Designing a nanobody against a YolD-like protein

The target was a YolD-like protein from Bacillaceae, or possibly one domain of it: MKQLFPLHASIMVDSFDDIILDYEFSLVRLKENSIVCTYDQFVLEIQAESLHIKSMSSDRLHLHVQNLQFFNLTRKEKTV

The starting nanobody, numbered sequentially along its chain, was: QVQLQESGGGLVQAGGSLRLSCVASGRSVSDDIMVWFRQAPGKERKFVAAIQDSDALYAESVKGRFTISRDNAKNTVHLQMNSLKPEDTAVYYCHSADPITYGKYWGKGTQVTVSS

The predicted pose of the binder on its target:
């Protein structure tokens, strides 16, 4: 199931309806229309009219969204 | 460090109800995202419900039947499970995600068995 040689975190976006994270993540915000999580060295924010979790484990997240409105990936900053 | 202890599982007939509790210790989890997962034998651990503040989110398979709630004074999260089906049979795990430190914590699970 996993690749023989995973190189780094990946994000798959299928038809802008299904979003798959295939690497370890940590939840920061989880609402019916938005999710924020850490993902590798990044913070990922997704907003949509609605957001449904199809599956979730410690290292995989499969989201289904309706009318994706915002997808932002911002590198984490060190604490000042 | 957070420790999570689930309780309330058991054997129930289809159509019945159970109420799960997850008590956190070590620190307050009132600002955490609290999540229930479940895992049937031989299957992936699947999302059931989450709560952050007063906002709840549910897997489609449980919408309208399950209700997640929290009691911050007791540092506790509940899952009210109504209209139970044999498909709900699983070990149910409580999960806490700290939105500030990104710490992730899991309970040891509580078995729910729904007989037909």

All structures and changes in binding described here were predicted by computation, and none was confirmed by measurement.

The first candidate combined D55G in CDR2 with Y102M in CDR3, and it was expected to be a weaker binder than the start. Glycine gave up the salt bridge from D55 to target K31. Methionine still lay against target V28 and T38, but the backbone hydrogen bond to target S26 disappeared. Either loss could have mattered, and we kept the starting design.

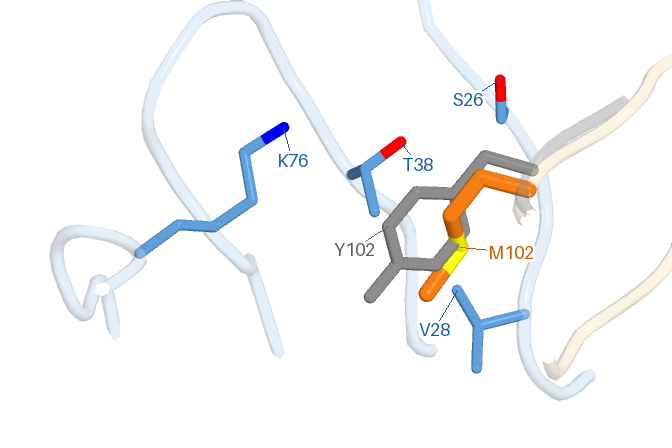
Y102M beside target S26, V28 and T38, with the old side chain gray, the new one orange and target residues blue. Dashes in these pictures mark polar contacts in a single prediction; the text counts only contacts that most of the models share.

Next came Y102Q with K104A, expected to be a much weaker binder. The complex could not be modelled reliably. In the starting design, K104 of CDR3 had formed a salt bridge with target E24 and a hydrogen bond to the backbone of target F25. An alanine side chain can do neither, which may have contributed.

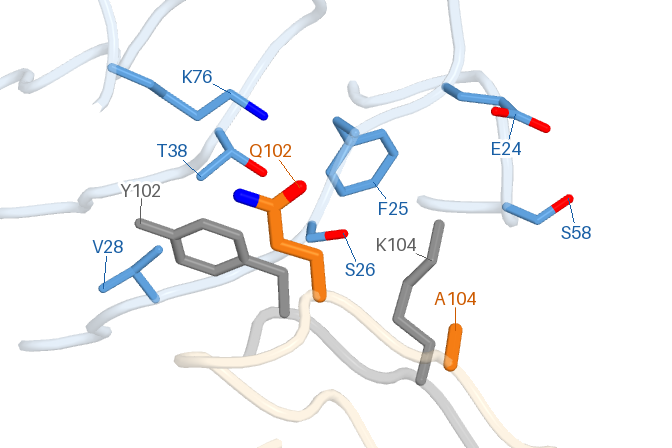
Y102Q and K104A near target E24, F25, S26 and V28.

With D98K and Y102F, we again expected a far weaker binder. D98, in CDR3, had only grazed target L27, while Y102 had rested on target V28 and T38. No trustworthy arrangement emerged, so contacts could not tell us whether the charge reversal or the missing hydroxyl was responsible.

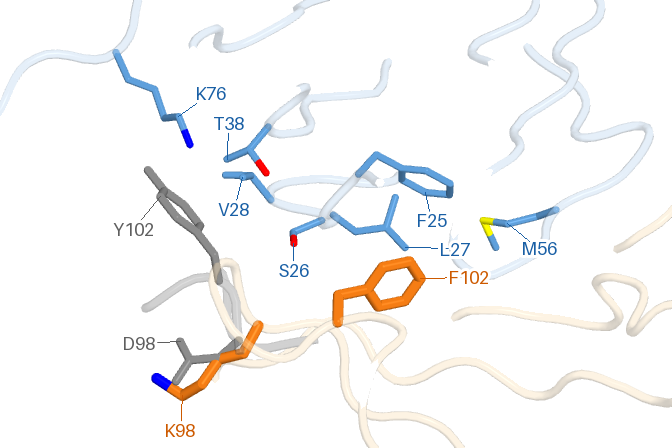
D98K and Y102F, overlaid on the earlier pose, near target S26, L27, V28 and T38.

A97Q and Y102S, both in CDR3, gave a candidate expected to be a stronger binder. Where alanine had hardly reached target L27, glutamine lay against it and hydrogen-bonded to its backbone. Serine only brushed target S26 and T38, and framework V35 gained contact with target M56. The added reach at 97 may have outweighed what was lost, including the salt bridges from binder D53 and D55 to target K31. This became the best design so far.

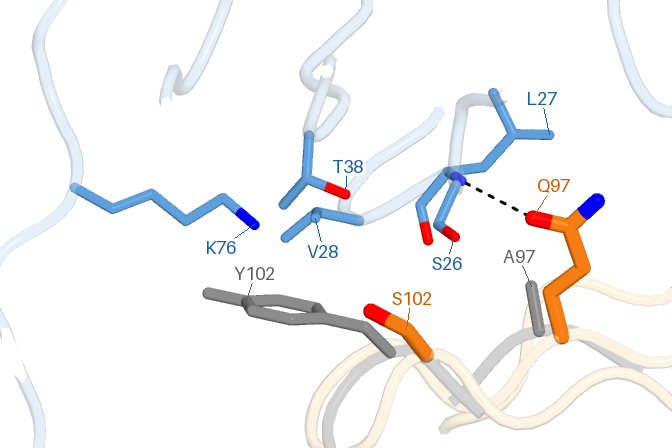
A97Q and Y102S beside target S26, L27, V28 and T38.

On that background, L57R with S102R was expected to be a much weaker binder. L57, in CDR2, had nestled against target L30, E32 and I53. A long, charged side chain might suit that partly hydrophobic patch poorly, but without a dependable model we could not blame either arginine.

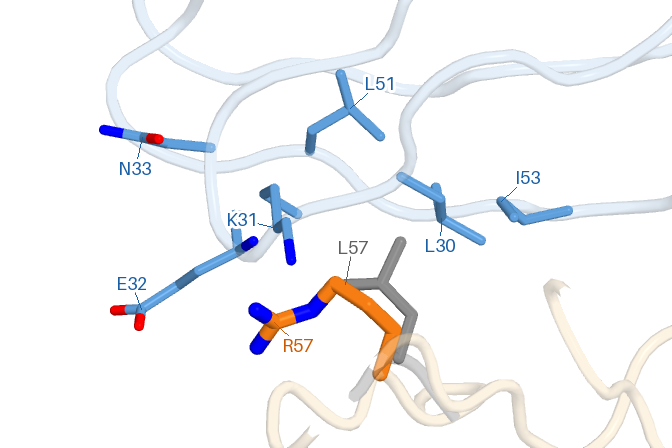
L57R among target L30, K31, E32 and I53.

Q97L with S102N also yielded what we expected to be a far weaker binder. Leucine kept the contact with target L27 but, lacking an amide, dropped the hydrogen bond. Asparagine scarcely met target S26. Although binder L57 and K63 gained contacts, V35 left target M56 and K104 left target S26. The missing hydrogen bond was plausibly part of the cost.

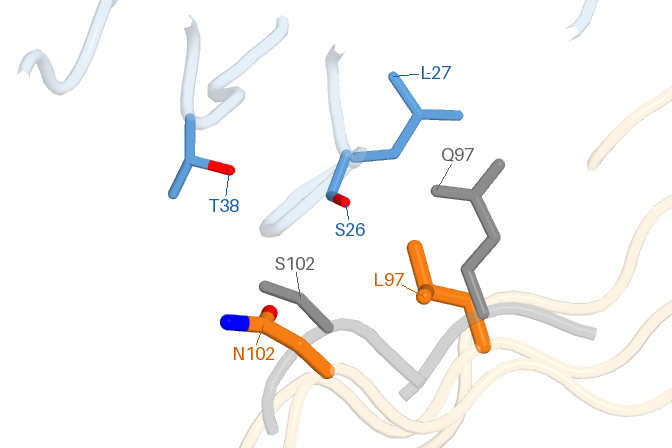
Q97L and S102N near target S26, L27 and T38.

We then came to A56V and Y58R in CDR2, expected to make a much weaker binder. Position 56 only skimmed target E32 before and after, and position 58 had no lasting contact either way. Binder L57 lost touch with target E32, while binder E60 gained a hydrogen bond to target H52. These contacts did not explain so large a drop.

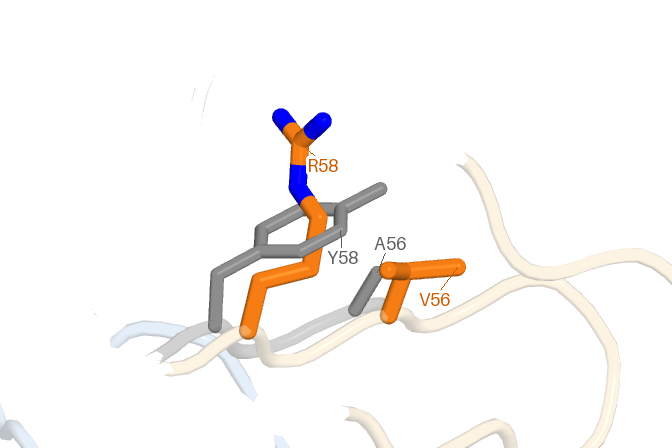
A56V and Y58R, with no target residue close enough to be drawn.

For L57H with S102G, the expectation was a stronger binder. Histidine preserved the contacts with target L30, E32 and I53, added target L51, and hydrogen-bonded to the backbone of target K31. Its flat ring with polar nitrogens seemed well suited to a patch mixing hydrophobic side chains and exposed backbone. Glycine stayed at the fringe of target S26, and its contribution could not be separated. We carried both forward as the best design so far.

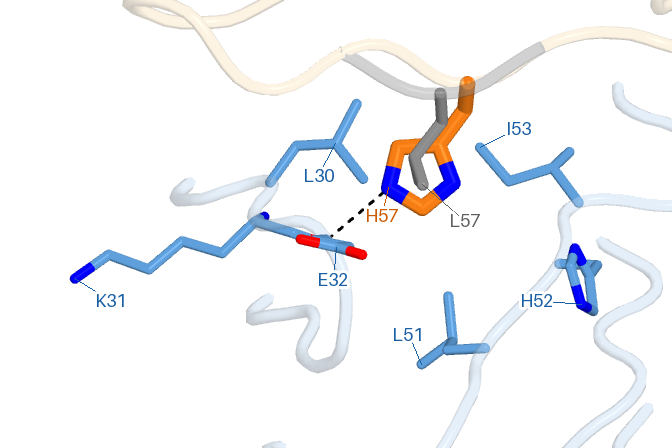
L57H among target L30, K31, E32, L51 and I53.

I33R together with G102V was expected to be a far weaker binder. I33, in CDR1, had sat on target L27, V28 and L30. Putting a charge on that hydrophobic strand was a plausible problem, though the complex was too uncertain to show it, and valine may have played a part.

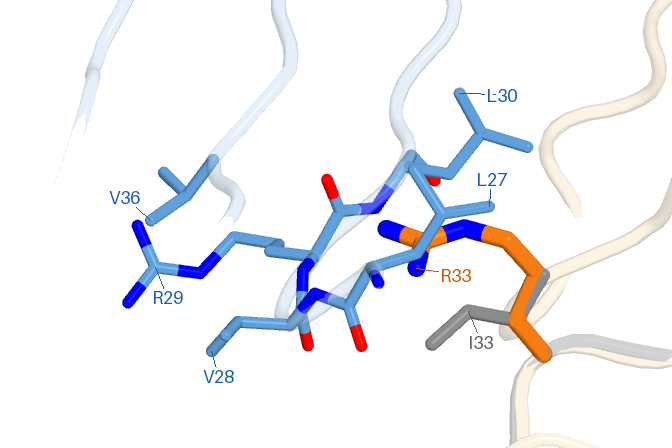
I33R, overlaid on the earlier pose, beside target L27, V28, R29 and L30.

The candidate with I33F and G102Y was likewise expected to be a much weaker binder. Phenylalanine kept target L27 and L30 but lost V28, which the restored tyrosine now touched, along with target T38. Framework F37 and F47 gained contacts, while binder H57 slipped off target E32 and I53. The added bulk may have shifted the nanobody out of its earlier fit.

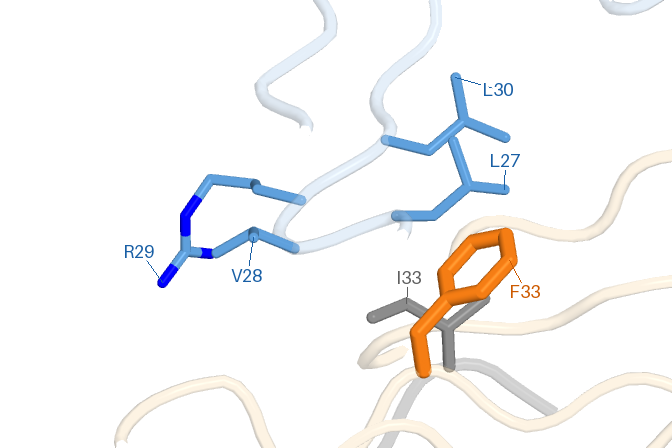
I33F beside target L27, V28, R29 and L30.

Y58F and Q97F produced a candidate expected to be a stronger binder. Position 58 only grazed target I53, with or without its hydroxyl. At 97, the hydrogen bond was traded for an aromatic ring spanning target F25, S26, L27 and M56. Binder G102 also gained a backbone hydrogen bond to target S26, and K104 formed its salt bridge with target E24. Covering that largely hydrophobic patch was the likelier explanation, although neither mutation was tried alone. This was now the best design so far.

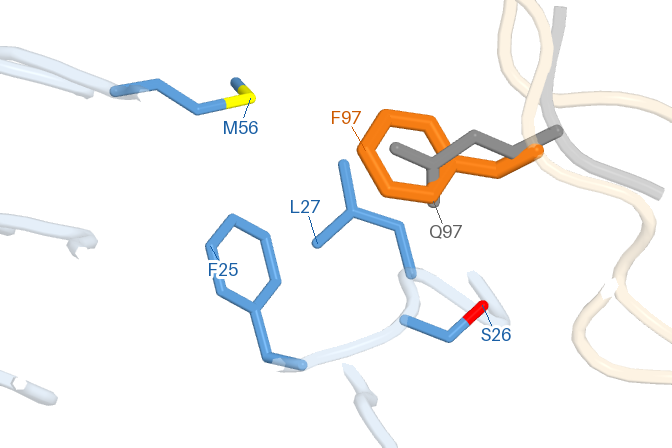
Q97F against target F25, S26, L27 and M56.

From there, H57N with F97L was expected to be a far weaker binder. Asparagine let go of target L30, K31, E32 and L51, touching target H52 and I53 and hydrogen-bonding to the I53 backbone instead. Leucine reached target S26 and L27 but not F25 or M56. The G102 hydrogen bond and K104 salt bridge also vanished. Both smaller side chains apparently covered too little surface.

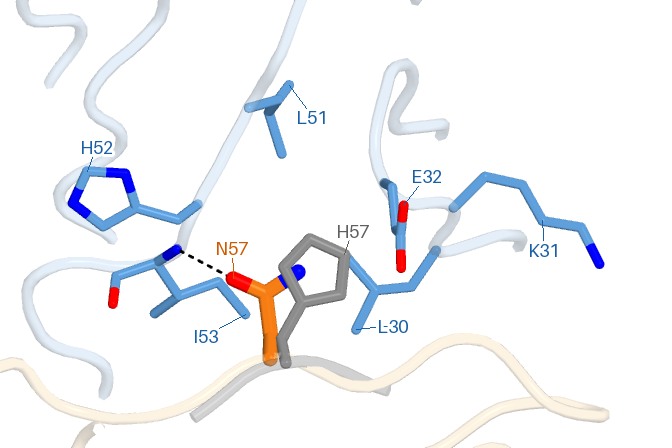
H57N near target L30, K31, E32, H52 and I53.

We expected a much weaker binder from Q52A with P99M as well. Q52, in CDR2, had hydrogen-bonded to the backbone of target V28 and L30, whereas alanine merely touched L30. In CDR3, methionine made less contact with target V28 than proline had. Binder H57 lost its hydrogen bond too, suggesting that Q52 may have helped hold the loop against the target strand.

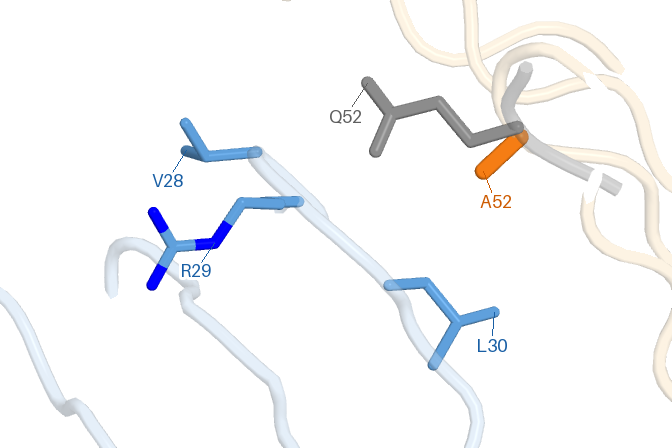
Q52A beside target V28, R29 and L30.

H57L paired with F97R was expected to be a far weaker binder, and no credible complex was obtained. Leucine could not supply histidine's hydrogen bond to target K31, but it had been tolerated in earlier designs. That made arginine, a charge aimed at target F25, L27 and M56, the likelier culprit.

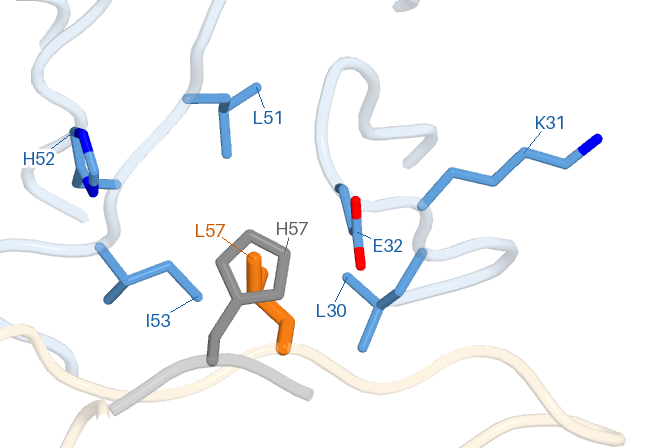
H57L among target L30, K31, E32, L51 and I53.

F97L and K104E gave another candidate expected to be a much weaker binder. Its placement was uncertain, leaving us only the old contacts to reason from. Leucine removed the broad ring at 97, and glutamate put a negative charge where lysine had paired with the acidic target E24.

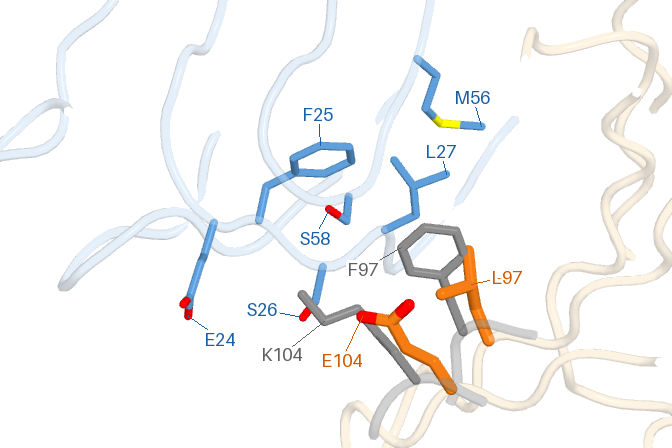
F97L and K104E near target E24, F25, L27 and M56.

With D55S and P99V, we expected an about equally strong binder. Serine stayed against target K31, shedding both a hydrogen bond to the backbone of target E32 and an unfavorable closeness to that residue's negative charge. Valine touched target V28 just as proline had. Small gains and losses may have cancelled, and the best design so far stayed in place.

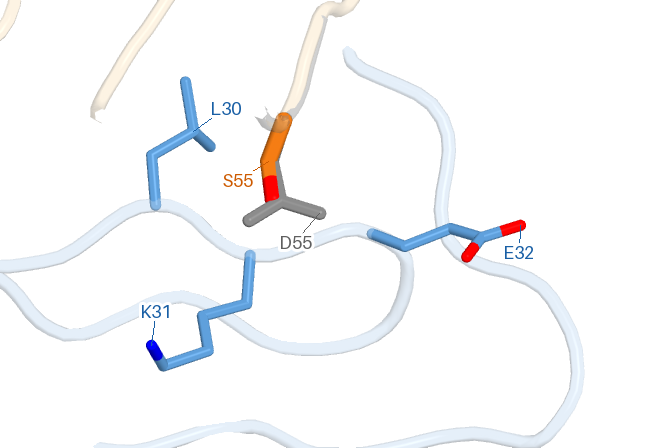
D55S near target L30, K31 and E32.

The overall best design therefore came from the Y58F and Q97F candidate. It differed from the start by L57H, Y58F, A97F and Y102G, and was expected to be a much stronger binder, with a confidently modelled interface.

Its sequence was: QVQLQESGGGLVQAGGSLRLSCVASGRSVSDDIMVWFRQAPGKERKFVAAIQDSDAHFAESVKGRFTISRDNAKNTVHLQMNSLKPEDTAVYYCHSFDPITGGKYWGKGTQVTVSS

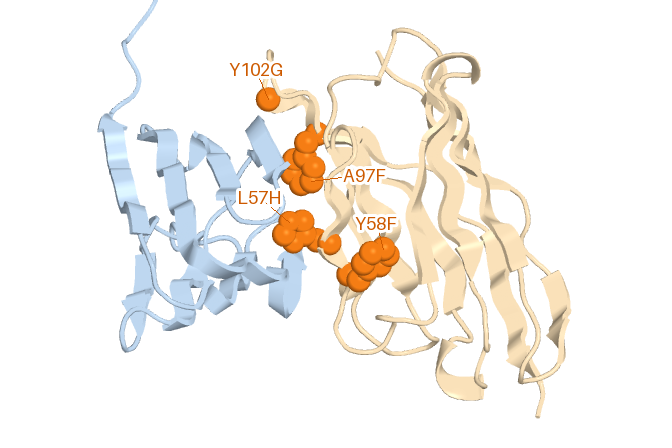
The whole final complex, with the target pale blue, the binder pale orange and the side chains that differ from the start as orange spheres.

So what did this target want? The predictions favored hydrophobic cover for its strands, with an aromatic ring at binder position 97 over target F25, L27 and M56, and isoleucine at 33 on target L27, V28 and L30. Framework F37 and F47, never mutated, met target M56, with F47 also on I53. Polar groups were favored where they reached backbone or an opposite charge: binder Q52 to target V28 and L30, binder H57 to target K31, and binder K104 to target E24 and F25. Small residues at 102 accompanied gains, while serine at 55 and valine at 99 were tolerated together.

The predictions argued against arginine at 33, 57 or 97, against leucine at 97, and against giving up Q52 or K104. Since every candidate carried two mutations, each of these preferences remained an inference about a single position drawn from paired changes.